# Mutating a minibinder against ExsA

The target is the exoenzyme S synthesis regulatory protein ExsA.

Target sequence: MDRLNALMERFEMDIEPAAPEAANLLILGDEVGQPCHVVLRGQPDGRCGDRVVFAARVSWGGIANPLMQALPAAVEMPLKDSPELVGLIAFLQAEIEGNHCGGPTVQRRLGEVLMVRLLRHQISRGSTEPGVLAGLSDLRVARALVAIHDRPGHGWTNADLAQEAGLSLSRFSELFAAAVGMTPMAYLRHWRLTVAHQDLVRGDRVEQVARRYGYGSSEGFSRAFRARFGVNPVAMRQPRAAA

Starting binder sequence: SEEEEIKALIEELRELVAKMSPEQRAKFAELREEAYEDLKEDGDPSDPEFIRLYLRVGLIQARRILRQ

Co-folded model of the target and the binder:
């Protein structure tokens, strides 16, 4: 079971160098300038630590990536137990500083590898606040989350999701809400609207998207979408690309 | 005890709500109503476990609103 795959596939990551004050990803160095800590924040907070070796702004998934919403104020990972990440960071720095052909693509891919390693670190520690990462750290809750992420249009009920988790309905509801911080149905609705937004931006018709994600009518869908995003679904729809 | 835990959760939630603007409180109220209805579908609102869960979800929602 791949706990991150659907999220990685759904959200495109961009990574750009930034001033330390504007960065949400910071690499801190030791007294000789070698990377020793990685700090990731959900958003820039205007503060930078001492000895910033590298600073970047990471954007991952537009308005509502559940992983970014679920992060604690900061994720910090020491690098002394991860020498391979020190090498990755050095490679990323060289690509950013160089004017190489394909540089932006390499930077994005290296940034994605770094982010996956940070997320795996947080999941394995099991010390995150309630949210999607905490849910993914519990194998039973993770089965339900993966089911929702992989098949958002399926007619999930609490009973179906409890079966995916291998739990009674009562125990599942309690455990999911405690770990994720949302009820299973609230999370499903939140995820459906997130992926619907992506489909509309790609040019899909509102009626098609509403049916795809289990809404009984375009009106009901539009109401939920406006409540979440503050705009009508039609306003988000772009003309389909010529390709 | 469950009762002591519930009291502590209520106190913490009150502190967070006190930090909210009127706009933030309105948003929080919408989220609270939605969470209550979702949890009631599978639980008994008079059960201490339901109340504890409802309050824990509320704390998470309040913290997310205040981070905006």
């Amino acid at each position: 079971m791949d706990r991150l795959n659907a999220l990685m596939e759904r959200f495109e990551m961009d990574i750009e160098p930034a001033a330390p004050e504007a960065a949400n990803l910071l690499i801190l160095g030791d007294e000789v300038g070698q990377p020793c800590h990685v700090v990731l924040r959900g958003q820039p907070d205007g503060r930078c630590g001492d000895r910033v070796v590298f600073a970047a702004r990471v954007s991952w998934g537009g308005i509502a990536n559940p992983l970014m919403q679920a992060l604690p104020a900061a994720v910090e990972m020491p690098l002394k137990d991860s020498p391979e990440l020190v090498g990755l960071i050095a490679f990323l720095q060289a690509e950013i500083e160089g004017n190489h052909c394909g540089g932006p693509t390499v930077q994005r891919r290296l940034g994605e590898v770094l982010m996956v390693r940070l997320l795996r670190h947080q999941i394995s520690r099991g010390s995150t606040e309630p949210g999607v990462l905490a849910g993914l750290s519990d194998l039973r809750v993770a089965r339900a989350l993966v089911a929702i992420h992989d098949r958002p249009g399926h007619g999930w009920t609490n009973a179906d999701l409890a079966q995916e988790a291998g739990l009674s309905l009562s125990r599942f509801s309690e455990l999911f809400a405690a770990a994720v911080g949302m009820t299973p149905m609230a999370y499903l609705r939140h995820w459906r609207l997130t992926v619907a937004h992506q489909d509309l931006v790609r040019g899909d018709r509102v009626e098609q998207v509403a049916r795809r994600y289990g809404y009984g009518s375009s009106e009901g869908f539009s109401r939920a979408f406006r409540a979440r995003f503050g705009v009508n679904p039609v306003a988000m729809r772009q003309p389909r690309a010529a390709a | 005890s469950e009762e002591e835990e519930i009291k502590a959760l209520i106190e913490e939630l009150r502190e967070l709500v006190a930090k909210m603007s009127p706009e933030q409180r309105a948003k929080f109220a919408e989220l609270r109503e939605e969470a209550y209805e979702d949890l009631k579908e599978d639980g008994d609102p008079s059960d201490p476990e339901f109340i504890r869960l409802y309050l824990r979800v509320g704390l998470i929602q309040a913290r997310r609103i205040l981070r905006q």

All structures and outcomes here are computed predictions, and none has been confirmed by experiment.

## Trial 1: I60V

Should I60V be adopted, the target is predicted to be held about as tightly as before. On the binder's third helix, I60 rests against the target's loop residues P130 and G181. Valine is one carbon shorter but reaches both, which suggests the extra carbon adds little. The starting design remains the parent sequence.

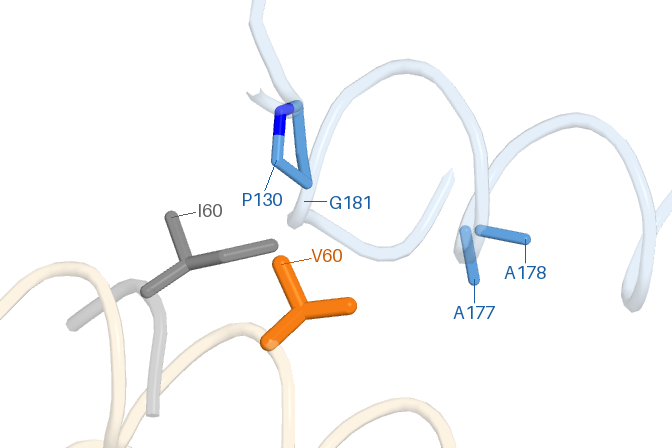
I60V near target P130 and G181, with the old side chain gray, the new one orange and target residues blue. Each close-up shows one of several predicted models, with close polar atoms joined by dashes; the text counts only contacts that most of the models share.

## Trial 2: E49L and R67E

In the model, E49L with R67E appears to compromise binding. Both sit on helix 3, where binder E49 lies near the like-charged target E174, and binder R67 forms a salt bridge with target E129 and a hydrogen bond to the backbone of target L71.

The variant has no reliable placement on the target. Leucine removes one possible repulsion and glutamate at 67 could create another, but their effects cannot be separated. Neither is kept.

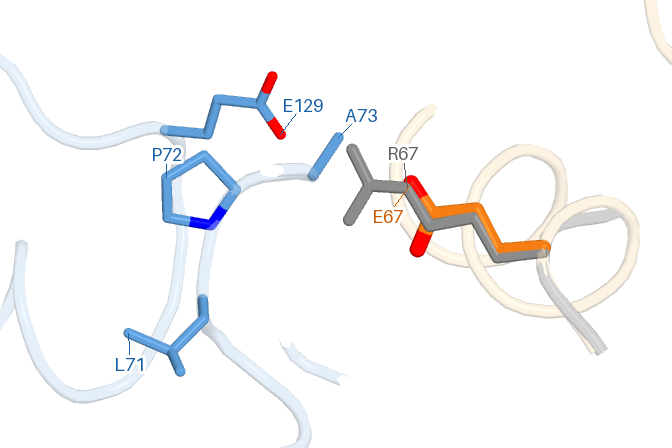
R67E overlaid on the earlier design's pose, near target L71 and E129.

## Trial 3: E34N and R52Q

Next come E34N and R52Q, and the predicted call is reduced binding. On helix 2, binder E34 lies against target R189 and pairs with its charge, while binder R52, on helix 3, has no consistent partner. Shorter, neutral asparagine cannot make that salt bridge. This is a plausible cause, though the variant's pose is uncertain and R52Q may contribute. Both are dropped.

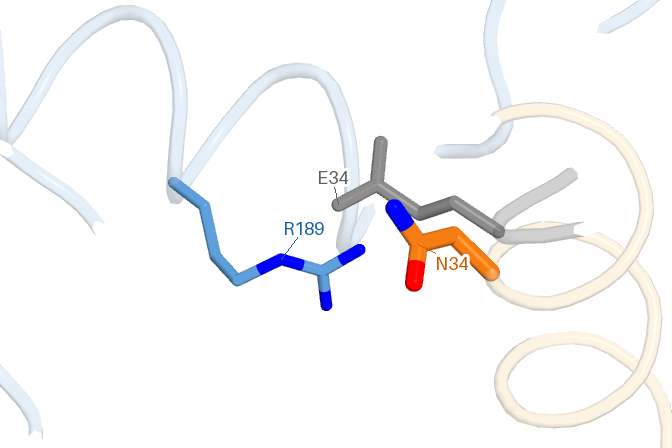
E34N beside target R189.

## Trial 4: L53F and R67Y

The L53F/R67Y variant's predicted engagement with the target fades. Binder L53, on helix 3, nestles against target E174, A177 and A178. A rigid aromatic ring may fit poorly on that helical surface, and tyrosine at 67 gives up the charge that pairs with target E129. With no trustworthy pose to check either idea, the cause stays open. The parent sequence stands.

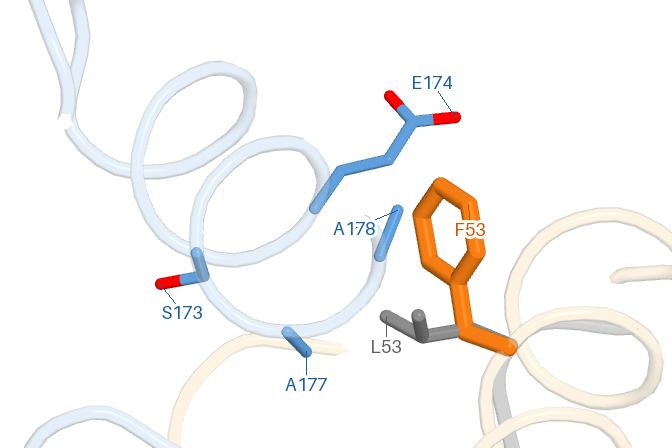
L53F overlaid on the earlier design's pose, near target E174, A177 and A178.

## Trial 5: E41Q and L59V

With E41Q and L59V in place, the target is expected to be held about equally tightly. Binder position 41, on helix 2, only grazes target N158 and M185 as either residue. Position 59, on helix 3, makes no lasting contact before or after. Conservative changes on the fringe seem to matter little, and neither is carried forward.

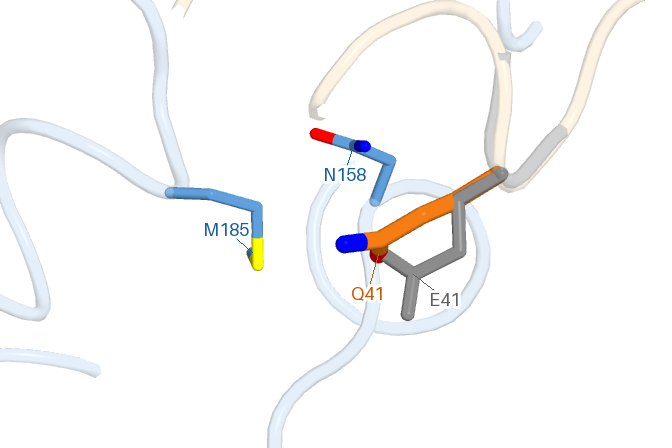
E41Q near target N158 and M185, with the old binder overlaid on the new pose.

## Trial 6: D38G

According to the prediction, D38G weakens binding. Binder D38, on helix 2, sits against target T183, hydrogen-bonds to it and forms a salt bridge with target R189. Glycine removes the side chain responsible and also tends to destabilize helices. Either could explain why the variant finds no dependable pose. The aspartate stays.

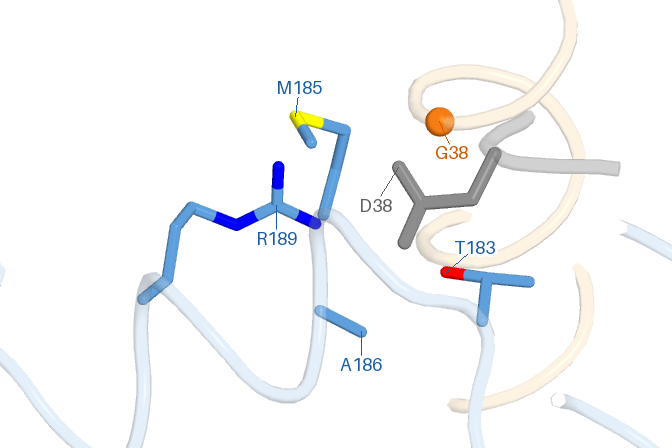
D38G near target T183 and R189.

## Trial 7: G43F and V57I

For G43F with V57I, the predicted call is greatly enhanced binding. G43, in the binder loop between helices 2 and 3, has no stable target contact, whereas phenylalanine lies against target S170 and S173. Small serines plausibly leave room for a ring to cover their helix.

On binder helix 3, V57 touches target G181, and the larger isoleucine meets target A177. Binder E49 also gains a hydrogen bond to target S170. More buried surface is a likely explanation, though neither mutation can claim sole credit. Both enter the parent sequence.

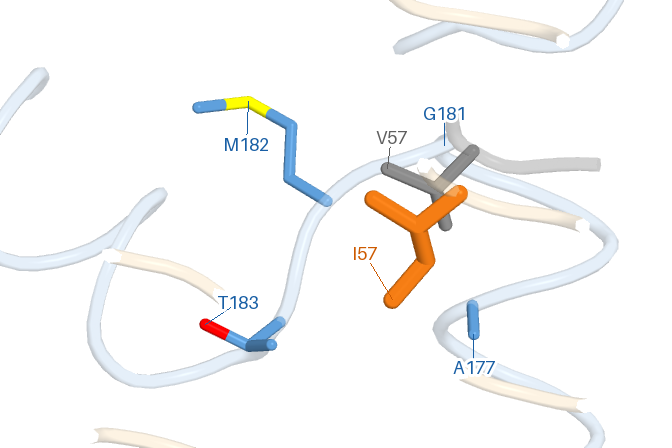
V57I with target A177, G181, M182 and T183.

## Trial 8: D42E and R67Y

The D42E/R67Y variant's modelled grip on the target loosens. At the end of binder helix 2, glutamate keeps what D42 has: a hydrogen bond to target N158 and contact with target N158 and L169. Tyrosine at 67 loses the salt bridge to target E129, and binder L53 slips off target S173. Those losses may account for the result, but the longer side chain at 42 could play a part. Both mutations are set aside.

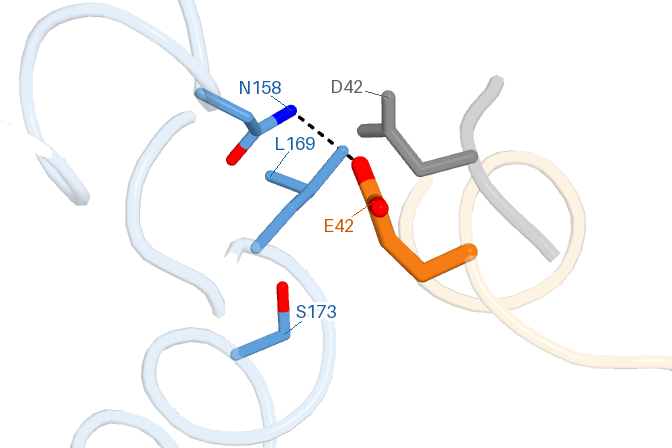
D42E near target N158, L169 and S173.

## Trial 9: L39E

Should L39E be adopted, the predicted hold on the target becomes far weaker. Binder L39, on helix 2, leans on target T183, while glutamate merely brushes target N158, S173, T183 and P184. Nearby, binder D38 trades its packing against target T183 for M185, and binder E34 stops packing against target R189. Losing the leucine seems to unsettle the whole stretch, and partly burying a charge may add to the cost. L39 stays.

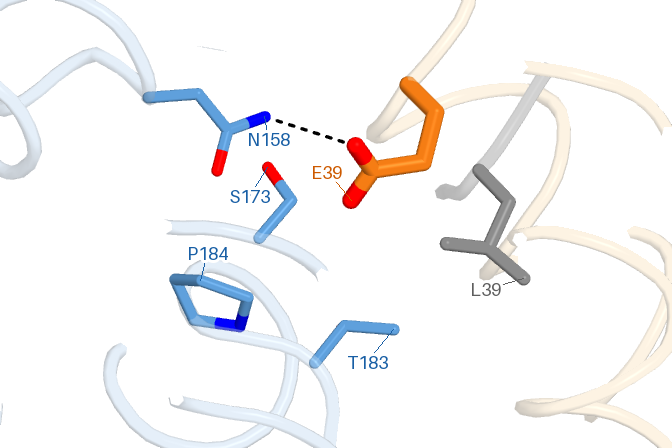
L39E among target N158, S173, T183 and P184.

## Trial 10: E34L and L39N

In the computed complex, E34L with L39N appears to compromise binding severely. Leucine at 34 loses the salt bridge and hardly reaches target R189. Asparagine at 39 leaves target T183 and only skims N158 and S173.

Binder D38 again shifts toward target M185, and binder F43 and I57 lose their contacts with target S173 and A177, respectively. The pair swaps charged for oily and oily for polar, apparently the reverse of what this patch suits. Neither is kept.

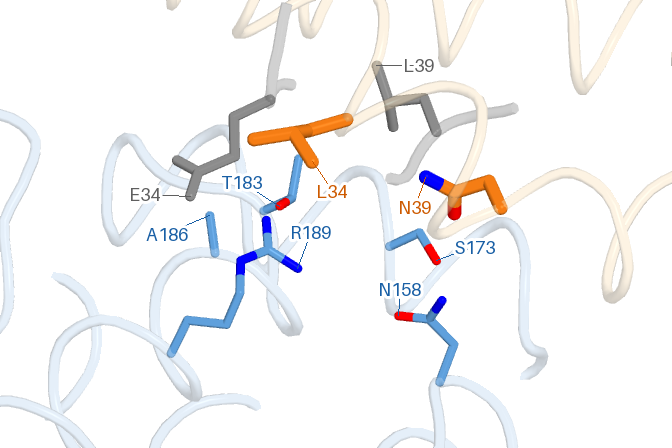
E34L and L39N near target N158, S173, T183 and R189.

## Trial 11: L53I

For L53I, the prediction is enhanced binding. Both side chains lie against target S173 and E174, so the contacts do not explain the gain. Isoleucine has the same size but branches nearer the backbone, which may give a closer fit. I53 joins the parent sequence.

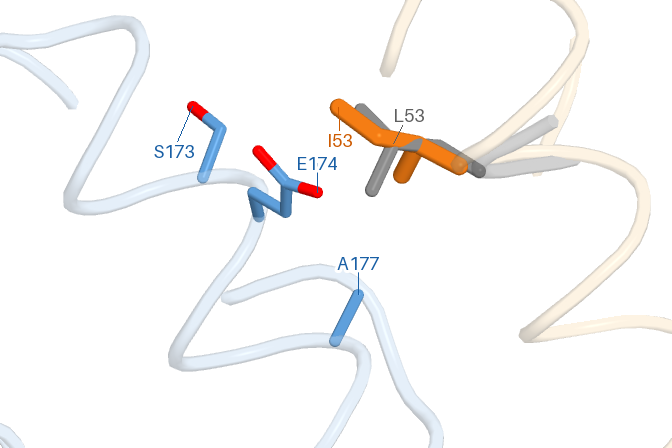
L53I beside target S173, E174 and A177.

## Trial 12: L31H and E49Q

The L31H/E49Q variant's predicted engagement with the target intensifies. Binder position 31, on helix 2, has no regular target contact as leucine or histidine. At 49, glutamine keeps the hydrogen bond to target S170, adds another to its backbone and settles against it.

An amide can donate hydrogen bonds, which a charged carboxylate cannot, and it takes a negative charge away from the neighborhood of target E174. The visible change is at 49, but L31H may contribute too. Both are carried forward.

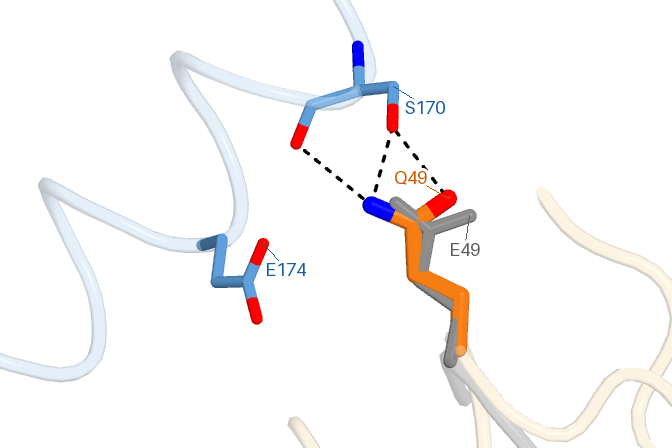
E49Q with target S170 and E174.

## Trial 13: D38E and R67Y

If D38E and R67Y are adopted, the target is expected to be held much more weakly. Binder E38 keeps the salt bridge to target R189 and touches target T183 and M185, but loses the hydrogen bond to T183. Binder R67 is by now only faintly in touch with target E129, and tyrosine makes no sustained contact.

Aspartate's shorter reach may be what lets it serve both partners. However, R67Y appears in each of the weaker variants from trials 4, 8 and 13, so it remains a suspect. Neither mutation is retained.

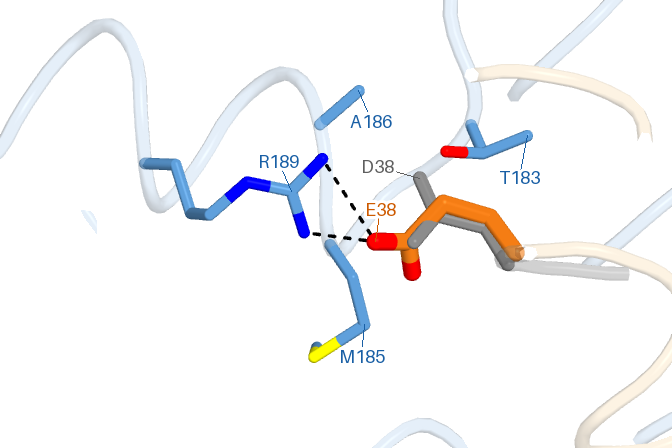
D38E near target T183, M185 and R189.

## Trial 14: L39N

By the model's account, L39N alone sharply reduces binding. Leucine's packing against target T183 gives way to glancing contacts with N158, S173 and T183. Binder D38 moves from target T183 toward M185, binder E34 no longer packs against target R189, and binder Q49 loses its bond to the target S170 backbone. Asparagine is neutral, so charge alone cannot explain this position's sensitivity. The leucine remains.

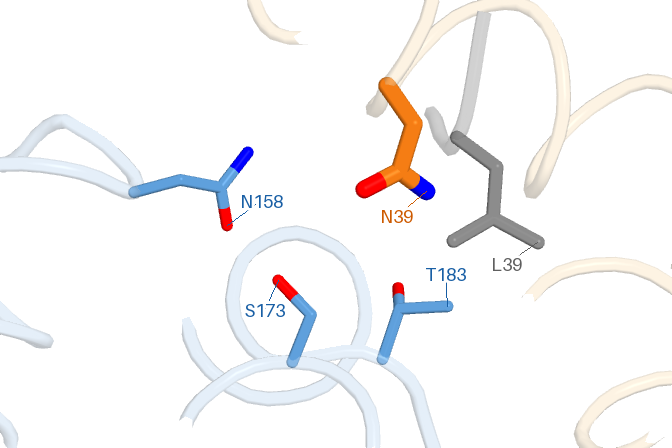
L39N near target N158, S173 and T183.

## Trial 15: L39F

With L39F, the predicted call is greatly reduced binding. The ring keeps contact with target T183 and extends to N158 and S173, but other binder residues lose ground. Q49 gives up its bond to the target S170 backbone, R52 its salt bridge with target E174, and I53 its contact with target S173. Taken with the glutamate and asparagine results, this suggests that the site needs leucine's size and shape as well as its oiliness. L39F is discarded.

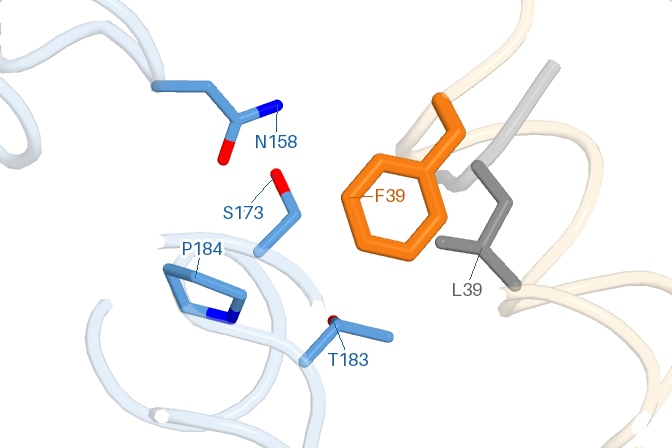
L39F among target N158, S173, T183 and P184.

## Trial 16: Q49L

The Q49L variant's predicted engagement with the target remains about steady. Leucine forfeits both hydrogen bonds to target S170 but lies against S170 and E174. Those bonds therefore look replaceable by packing, and what the two residues share, similar size and no charge, may matter more. The parent sequence keeps Q49.

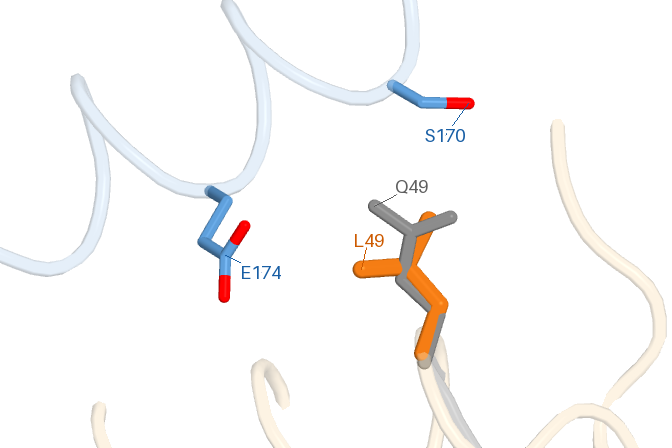
Q49L beside target S170 and E174.

## Trial 17: E34Q and I57K

Should E34Q and I57K be adopted, the predicted hold on the target is far weaker. Glutamine removes the charge that pairs binder E34 with target R189. Lysine brings a charge to where binder I57 now nestles among target A177, G181, M182 and T183, an uncharged patch. Either could be costly, and the variant's placement is too uncertain to tell. Both are dropped.

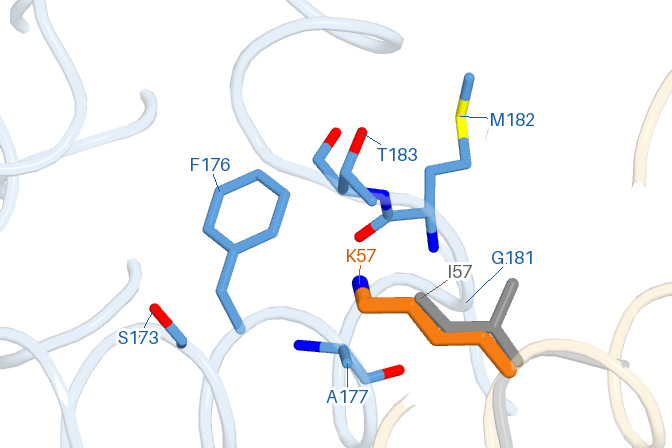
I57K overlaid on the earlier design's pose, near target A177, G181, M182 and T183.

## The final design

The best design is the one from trial 12, carrying L31H, G43F, E49Q, L53I and V57I. It is predicted to bind far better than the starting design, with a confidently modelled interface.

Final binder sequence: SEEEEIKALIEELRELVAKMSPEQRAKFAEHREEAYEDLKEDFDPSDPQFIRIYLRIGLIQARRILRQ

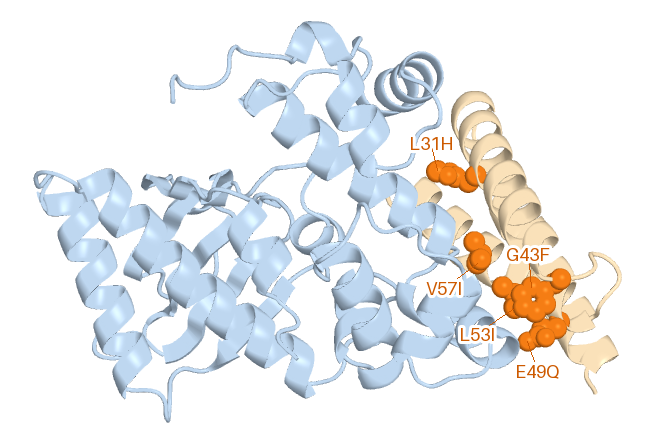
The final complex, with the target pale blue, the binder pale orange and the side chains that differ from the start as orange spheres.

## What ExsA wants from a binder

On binder helix 2, the predictions favor acidic residues at 34 and 38 facing target R189, with aspartate at 38 also bonding to target T183. They most clearly favor leucine at 39, against that same threonine. Binder D42 supplies a hydrogen bond to target N158.

In the loop and helix 3, they favor nonpolar cover: phenylalanine at 43 over target S170 and S173, isoleucine at 53 against S173 and E174, and isoleucine at 57 between A177 and T183. The evidence for 43 and 57 comes from a joint change. Position 49 accepts neutral glutamine or leucine, and 60 accepts isoleucine or valine. Binder R52 pairs with target E174, and binder R64 bonds to the backbone of target P130 and V180, though R64 is never varied.

The predictions argue against charged, polar or aromatic replacements at 39 and glycine at 38. Neutralizing 34, lengthening 38 or 42, placing a ring at 53 or a charge at 57, and replacing R67 also look risky, although each is seen only alongside another mutation.